# Shaping a minibinder to the surface of a response regulator

This site on a response regulator from Pseudomonadota poses a mixed chemical problem. A helix and a nearby loop present nonpolar side chains among charged ones, most of them acidic. Covering nonpolar surface is generally favorable, but taking water away from a charge carries a cost, and here the two lie side by side.

Target sequence: MSNRPVVLVVEDDVLVRVVTTEILEENGYAPLVASSADEGLVTLVNRPEVEVVVTDVILPGTLDGLGFVSEIRKRWPHKAVVVTSGRAPEMAAANAPNTVFLQKPFDQKALVAALSQAQTV

Starting minibinder, 89 residues: MSFKELLREFLREEGVAGGYEYIEYMEDGKFSRRIKRKLREAFREIIRKFLERIEEEKDPEKRRAYRRKRELLKALLSNEEFREFFEEE

Computed backbone of the complex, before any changes:
């Protein structure tokens, strides 16, 4: 059965979202998109097949990216998370198991490597 | 201002500043032809939505607030490199 792993991309910047989703498509993943943490949580509830979440640490809305990651770790500890940020120091909280930091800007090689790393505990 | 500087500043004014850093990757061969095409489509859509927004806006105060963005876009569209950057191969 040829099922592509489902990856949820949580990113409010349309250009970053396009890059991320198109890299995922080219590398055998099935992307889903959300533009806020709140939308991302709804998607995770409705789409349990999501294996990996790729999320910006800085997100608009009532729940920021660190809060979003914390919620994912609490409710879905088995799902992998790639946290993207323009600043490395913001990622201290992302050193948990199944969680990998990816600094922006990133290319195809970097994103694919981060996905593999996050899924390899 | 160079073409890339104009594009970066316009994208900053549109609230998509994080994406402008990928301009270098488009030239360095780090992205496939498909990814480059999708990025160009996204840039065009940002421009189209901005033009629609300023044309539909009737509030004089809001139209005045758009002046900086309009000036940036005008400079960008007048730049000779604009066609080269957005044309598909």
């Amino acid at each position: 059965m040829s099922n592509r792993p489902v990856v949820l991309v949580v990113e409010d910047d349309v250009l970053v979202r396009v890059v991320t989703t198109e890299i995922l498509e080219e590398n055998g993943y099935a992307p889903l998109v959300a533009s806020s943490a709140d939308e991302g949580l709804v998607t995770l509830v409705n789409r349990p097949e999501v294996e990996v979440v790729v999320t910006d640490v800085i997100l608009p809305g009532t729940l920021d990216g660190l809060g979003f990651v914390s919620e994912i770790r609490k409710r879905w500890p088995h799902k992998a998370v790639v946290v993207t940020s323009g600043r490395a120091p913001e990622m201290a909280a992302a050193n948990a198991p199944n969680t990998v930091f990816l600094q922006k800007p990133f290319d195809q090689k970097a994103l694919v490597a981060a996905l593999s790393q996050a899924q390899t505990v | 201002m160079s073409f890339k500087e104009l594009l970066r500043e316009f994208l900053r004014e549109e609230g998509v500043a994080g994406g402008y850093e990928y301009i270098e990757y488009m030239e360095d061969g780090k992205f496939s032809r498909r990814i480059k095409r999708k990025l160009r489509e996204a840039f065009r859509e940002i421009i189209r939505k901005f033009l629609e927004r300023i044309e539909e806006e009737k509030d004089p105060e809001k139209r005045r607030a758009y002046r900086r963005k309009r000036e940036l876009l005008k400079a960008l569209l007048s730049n000779e490199e604009f066609r080269e950057f957005f044309e598909e191969e």

All structures and binding effects described here are computed by a model, not measured.

In the starting complex, the binder's second helix lies against the target loop that carries P105 and F106. Its third helix runs along the target helix from V14 to E26, and its first helix reaches target L15 through binder L11. Each mutant is made from, and compared with, the best design so far, called the parent sequence. Every swap is in the binder.

## The second helix and the target loop

The first mutant changes Y to T at position 22 and ranks far worse. In the parent sequence, this second-helix tyrosine rests against target V19, P105 and F106 and forms a hydrogen bond with the F106 backbone. With threonine, no reliable binding arrangement is predicted. A short, branched side chain probably cannot span the gap between the target's helix and loop as the ring does. The swap is dropped.

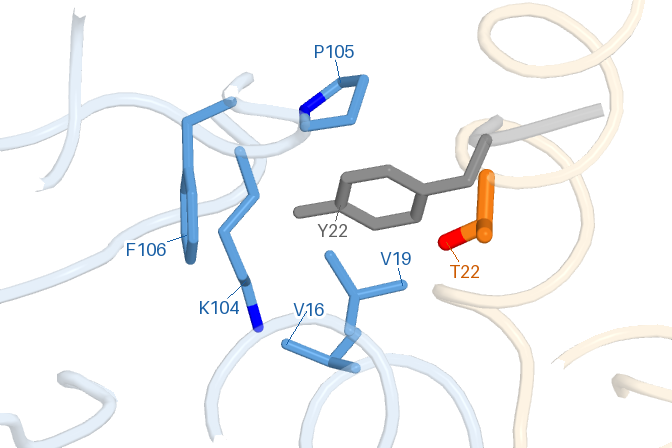
Y to T at binder position 22, with the old side chain in gray, the new one in orange, and target V16, V19, K104, P105 and F106 in blue. Each close-up shows one of several predicted models, with close polar atoms joined by dashes; the description keeps to bonds found in a majority of the models.

Swapping V to M at position 16, G to D at position 18 and Y to F at position 22 is predicted to boost binding. Binder M16, in a loop, touches target D13 and V14, whereas the valine touched L15. Binder D18 trades glycine's backbone hydrogen bond to target D13 for a salt bridge with target K104, although it comes near the like charge of target D56.

Binder F22 loses the tyrosine's hydrogen bond but adds target V16 and K104 to the ring's contacts. In the third helix, binder I35 gains target V19, and binder L39 gains target L15 as binder F43 slips from it. No single swap can take the credit, and all three enter the parent sequence.

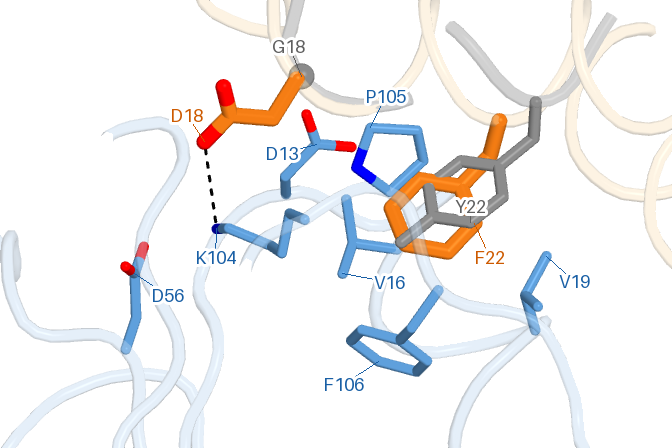
Y to F at position 22 and G to D at position 18, shown with target D13, V16, V19, D56 and K104 to F106.

## The binder's loops and their neighbors

A mutant with G to K at position 15, M to H at position 16 and I to Y at position 23 ranks worse. Binder K15 only grazes target D13, as the glycine did. Binder H16 forms a hydrogen bond with D13 and touches target L15 in place of V14. Binder Y23 loses the isoleucine's faint contact with L15, and binder F31 leaves target D107. The new hydrogen bond evidently does not offset the other changes, and the parent sequence stands.

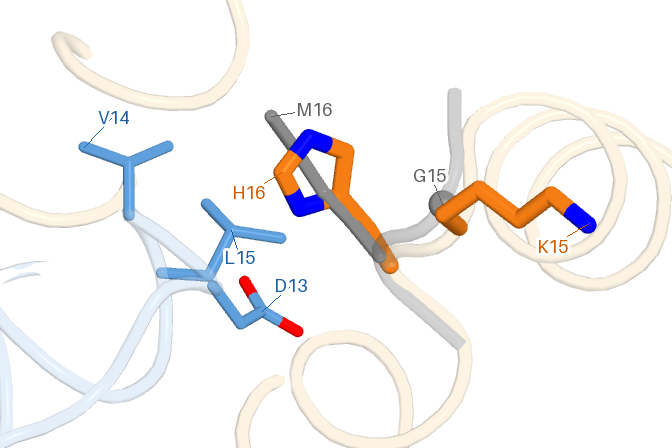
M to H at position 16 and G to K at position 15, beside target D13, V14 and L15.

Changing M to L at position 16, S to E at position 32 and L to A at position 39 is predicted to diminish binding sharply. Binder L16 keeps target D13 but loses V14. Binder E32 gives up the serine's hydrogen bond to target E26, which now pairs with binder R34. Alanine at 39 scarcely reaches the target, where leucine covered L15 and V19. Lost nonpolar packing is a plausible cause, though it is not isolated. None of the swaps is kept.

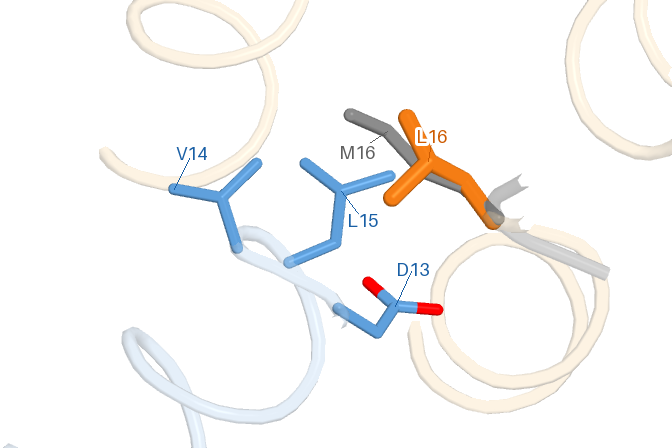
M to L at position 16, beside target D13, V14 and L15.

With L to M at position 11, E to D at position 21 and F to L at position 31, the design ranks far worse and is set aside. In the parent sequence, binder L11 meets target L15, binder E21 meets target P105, and binder F31 meets target V19 and D107. The mutant cannot be placed on the target with confidence, so its contacts cannot show which swap matters.

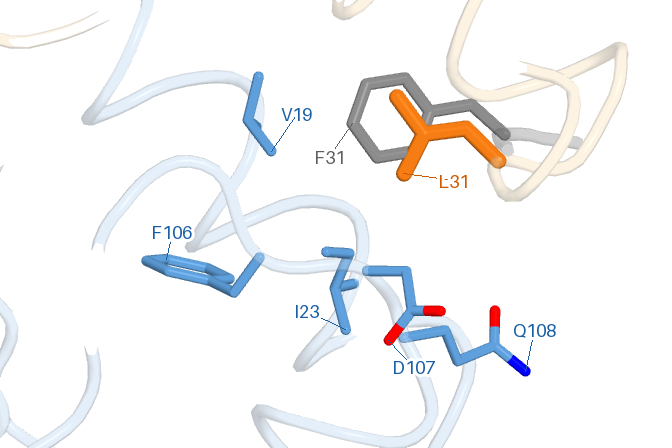
F to L at position 31, with target V19, I23, F106, D107 and Q108.

## Where the second and third helices meet the target

A single swap, E to L at position 21, ranks better. Both side chains lie against target P105, so the contact partner does not change. The likely difference is chemical: leucine offers proline's nonpolar ring a hydrocarbon surface with no carboxylate to keep hydrated. L21 joins the parent sequence.

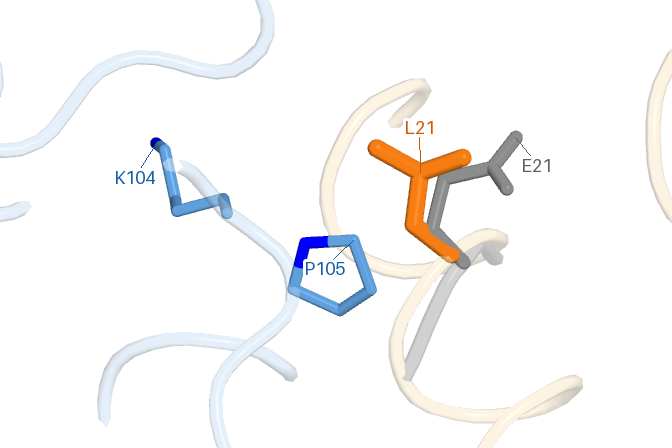
E to L at position 21, next to target K104 and P105.

The next mutant combines I to V at position 35, K to A at position 36 and F to L at position 43, and it is predicted to boost binding. Binder V35 retains target V19 and E22 but releases I23 and E26, and binder R34 now leans on E26. Position 36 has no lasting target contact in either form. Binder L43 sits against target L15, which the phenylalanine only brushed. Smaller side chains may let the third helix settle more comfortably. All three swaps are carried forward.

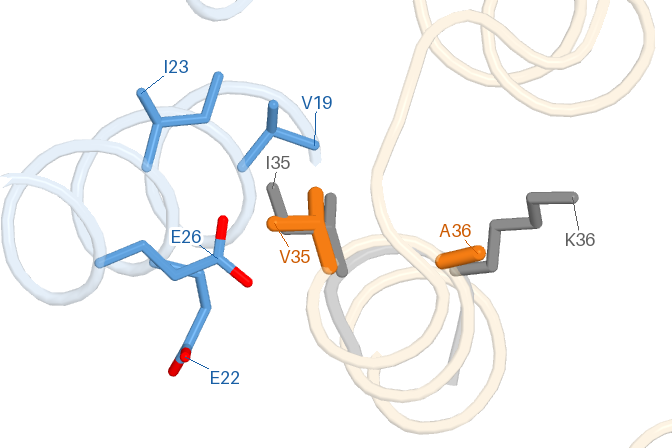
I to V at position 35 and K to A at position 36, with target V19, E22, I23 and E26.

Swapping K to D at position 49 leaves predicted binding about the same. Neither side chain at this third-helix position makes a stable contact with the target, which probably explains why reversing the charge matters so little. The parent sequence keeps K49.

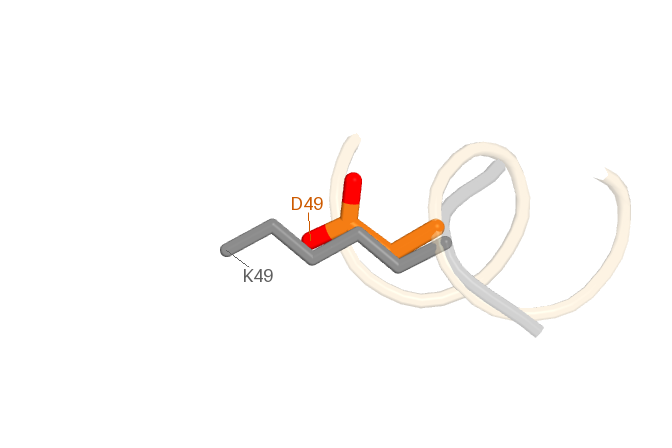
K to D at position 49, with no target residue near enough to draw.

Together, L to D at position 21, F to M at position 22 and I to R at position 46 rank far worse. Binder D21 still touches target P105, but binder M22 reaches only V19 and P105 among the ring's former partners. Binder R46 leaves target V14 and L15 for a glancing contact with D12. The whole binder shifts, and its L11 and F31 lose packing too. Weakening several nonpolar contacts at once may unseat it. The parent sequence is unchanged.

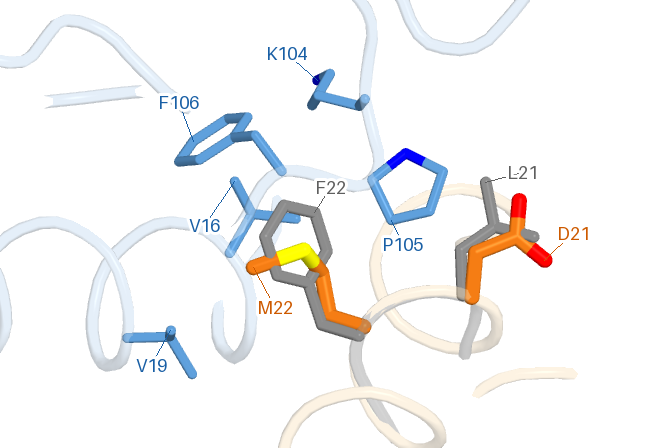
F to M at position 22 and L to D at position 21, with target V16, V19, K104, P105 and F106.

A mutant carrying D to E at position 18, L to Q at position 21 and L to F at position 39 is predicted to diminish binding. Binder E18 keeps the salt bridge to target K104 and adds a hydrogen bond to the target G86 backbone, but it approaches target E11 and D13 as well as D56. Binder Q21 and F39 keep their predecessors' partners, while binder M16 loses target V14 and binder V35 loses target V19. Charge repulsion, a more polar neighbor for P105 or crowding could each contribute. The mutant is discarded.

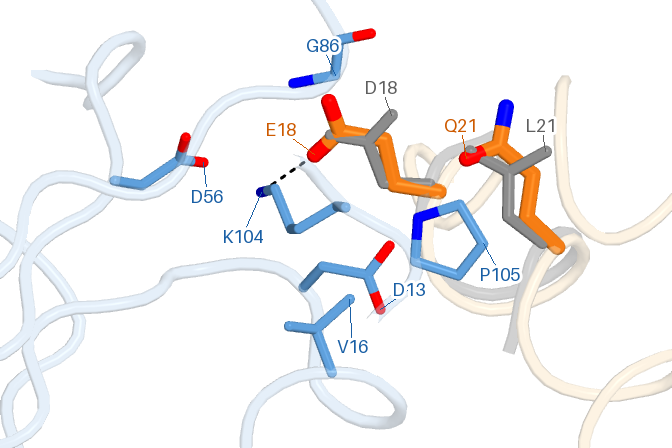
D to E at position 18 and L to Q at position 21, with target D13, V16, D56, G86, K104 and P105.

## The nonpolar surface around target L15 and V19

Changing M to Y at position 16, F to V at position 22 and L to Y at position 39 gives a mutant that ranks far worse. Both tyrosines keep the target partners of the residues they replace, but binder V22 touches only target V19. Binder R34 loses its salt bridge with target E25, and binder A42 loses target V18. New contacts from binder D18 to target D13 and from binder F31 to target F106 do not compensate. The missing ring at 22 is a likely contributor, and the swaps are dropped.

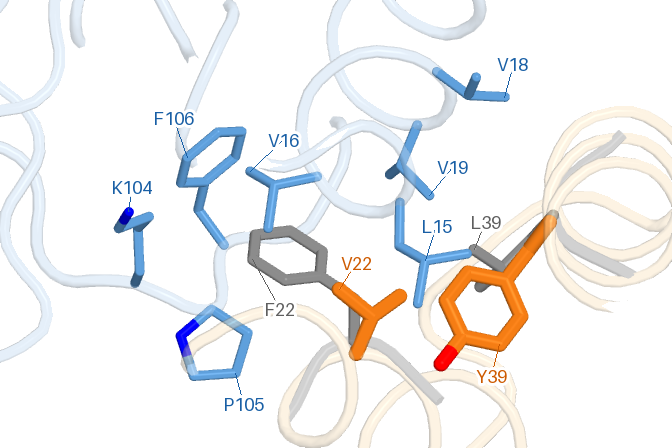
F to V at position 22 and L to Y at position 39, with target L15, V16, V18, V19 and K104 to F106.

The combination of K to S at position 38, L to F at position 39 and L to E at position 43 is predicted to diminish binding greatly. In the parent sequence, binder K38 lies against target E22, binder L39 covers target L15 and V19, and binder L43 also meets L15. The mutant yields no dependable complex. A carboxylate facing L15 would plausibly be costly, though the other swaps may share the blame. The parent sequence stays.

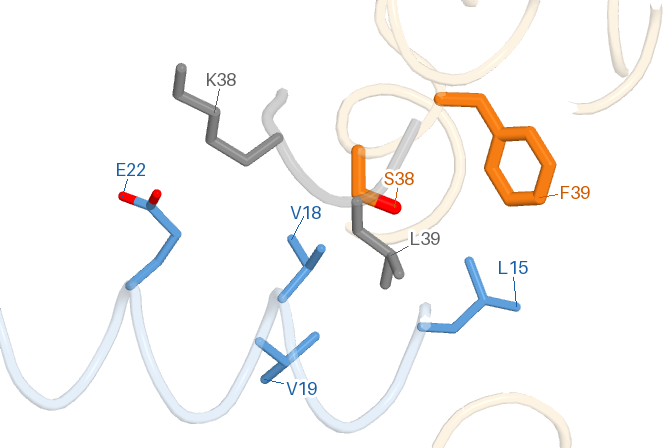
L to F at position 39 and K to S at position 38, overlaid on the parent sequence's pose, with target L15, V18, V19 and E22.

With M to K at position 16, F to V at position 22 and K to P at position 30, the mutant ranks far worse and is not kept. The swaps replace the methionine on target D13 and V14, the ring between the target's helix and loop, and a loop lysine that skims target D107. No trustworthy structure emerges. Loss of the ring fits the earlier results, and proline may also restrict the binder's loop.

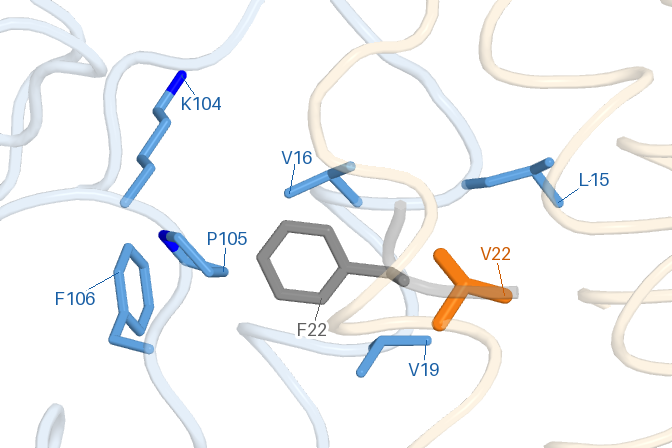
F to V at position 22, with target L15, V16, V19, K104, P105 and F106.

## Around target P105 to D107

Swapping L to F at position 21, F to Q at position 31 and A to V at position 42 ranks worse. Binder F21 stays on target P105, and binder V42 stays on target V18. Binder Q31 forms a hydrogen bond with the target F106 backbone but gives up the ring's packing against target V19, I23 and D107. Elsewhere, binder K38 gains target V18 and binder M16 loses target V14. The hydrogen bond may be a poor trade for the ring, and the parent sequence is retained.

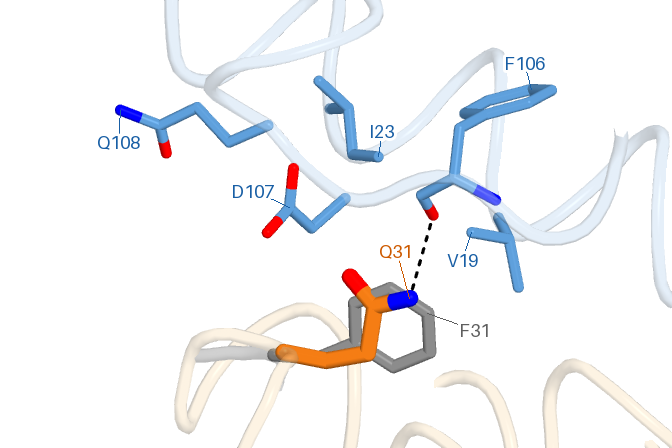
F to Q at position 31, with target V19, I23, F106, D107 and Q108.

A mutant with M to K at position 16, F to Y at position 22 and Y to A at position 25 ranks about level with the parent sequence, which it does not replace. Binder K16 keeps only target D13, and binder A25 loses the tyrosine's contacts with target P105, F106 and D107. Binder Y22 retains all of phenylalanine's partners and restores the hydrogen bond to the F106 backbone. Either the lost contacts matter little or that bond offsets them.

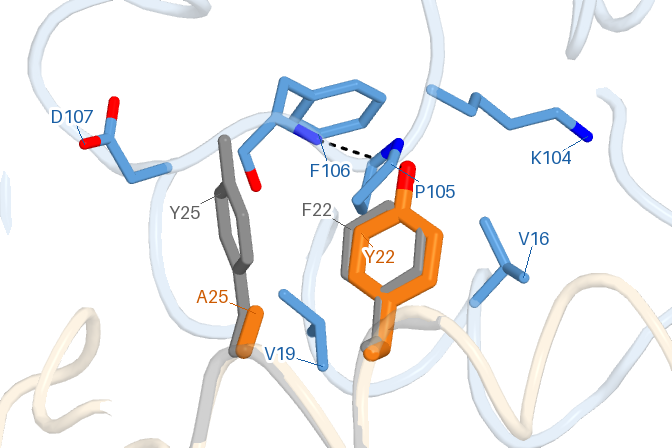
F to Y at position 22 and Y to A at position 25, with target V16, V19 and K104 to D107.

Changing A to V at position 17, Y to Q at position 25 and L to A at position 43 is predicted to diminish binding. Position 17 remains only marginally in contact with target D13. Binder Q25 touches target P105 and bonds to its backbone but loses F106 and D107. Binder A43 hardly reaches target L15, and binder M16 loses target V14. Because the previous mutant tolerates losing Y25, the shortened side chain at 43 is a reasonable but unproven suspect. These swaps are not kept.

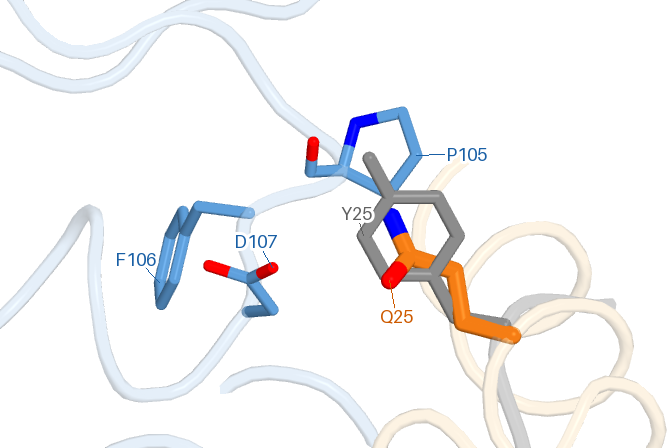
Y to Q at position 25, with target P105, F106 and D107.

## The interface as a whole

The best design carries M16, D18, L21, F22, V35, A36 and L43. It ranks far better than the starting design, and its interface is predicted with confidence.

Final sequence: MSFKELLREFLREEGMADGYLFIEYMEDGKFSRRVARKLREALREIIRKFLERIEEEKDPEKRRAYRRKRELLKALLSNEEFREFFEEE

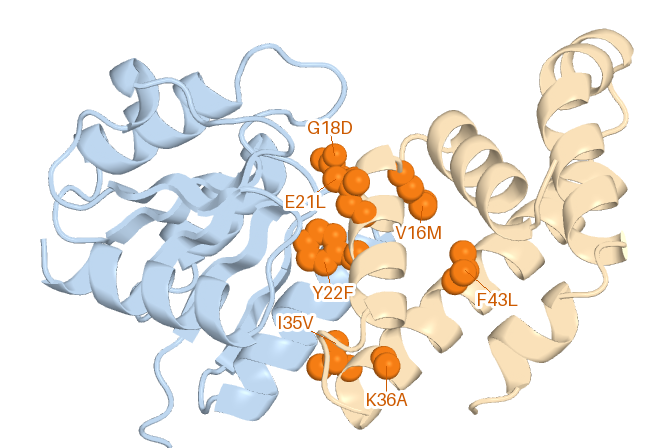
The final complex, with the target in pale blue, the binder in pale orange, and side chains that differ from the start as orange spheres.

The predictions most clearly favor an aromatic ring, F or Y, at binder position 22, bridging target V19 and the P105 to F106 loop. Every mutant with T, M or V there ranks far worse. Next to it, they favor leucine over glutamate at position 21, against target P105.

The other preferences come from combined swaps and are less certain. The predictions favor aliphatic side chains at binder positions 11, 39, 43 and 46 around target L15, with binder F31 and V35 against target V19. At the polar border, the best design pairs binder D18 with target K104, binder R34 with target E22 and E25, and binder S32 with target E26. Binder positions 16 and 25 appear more forgiving, and position 49 tolerates a charge reversal.

The predictions argue against a charge at binder position 43 or 46, alanine at 39 or 43, a bulky ring at 39, removing the ring at 31, and a longer acid at 18 that reaches toward the target's own acidic residues.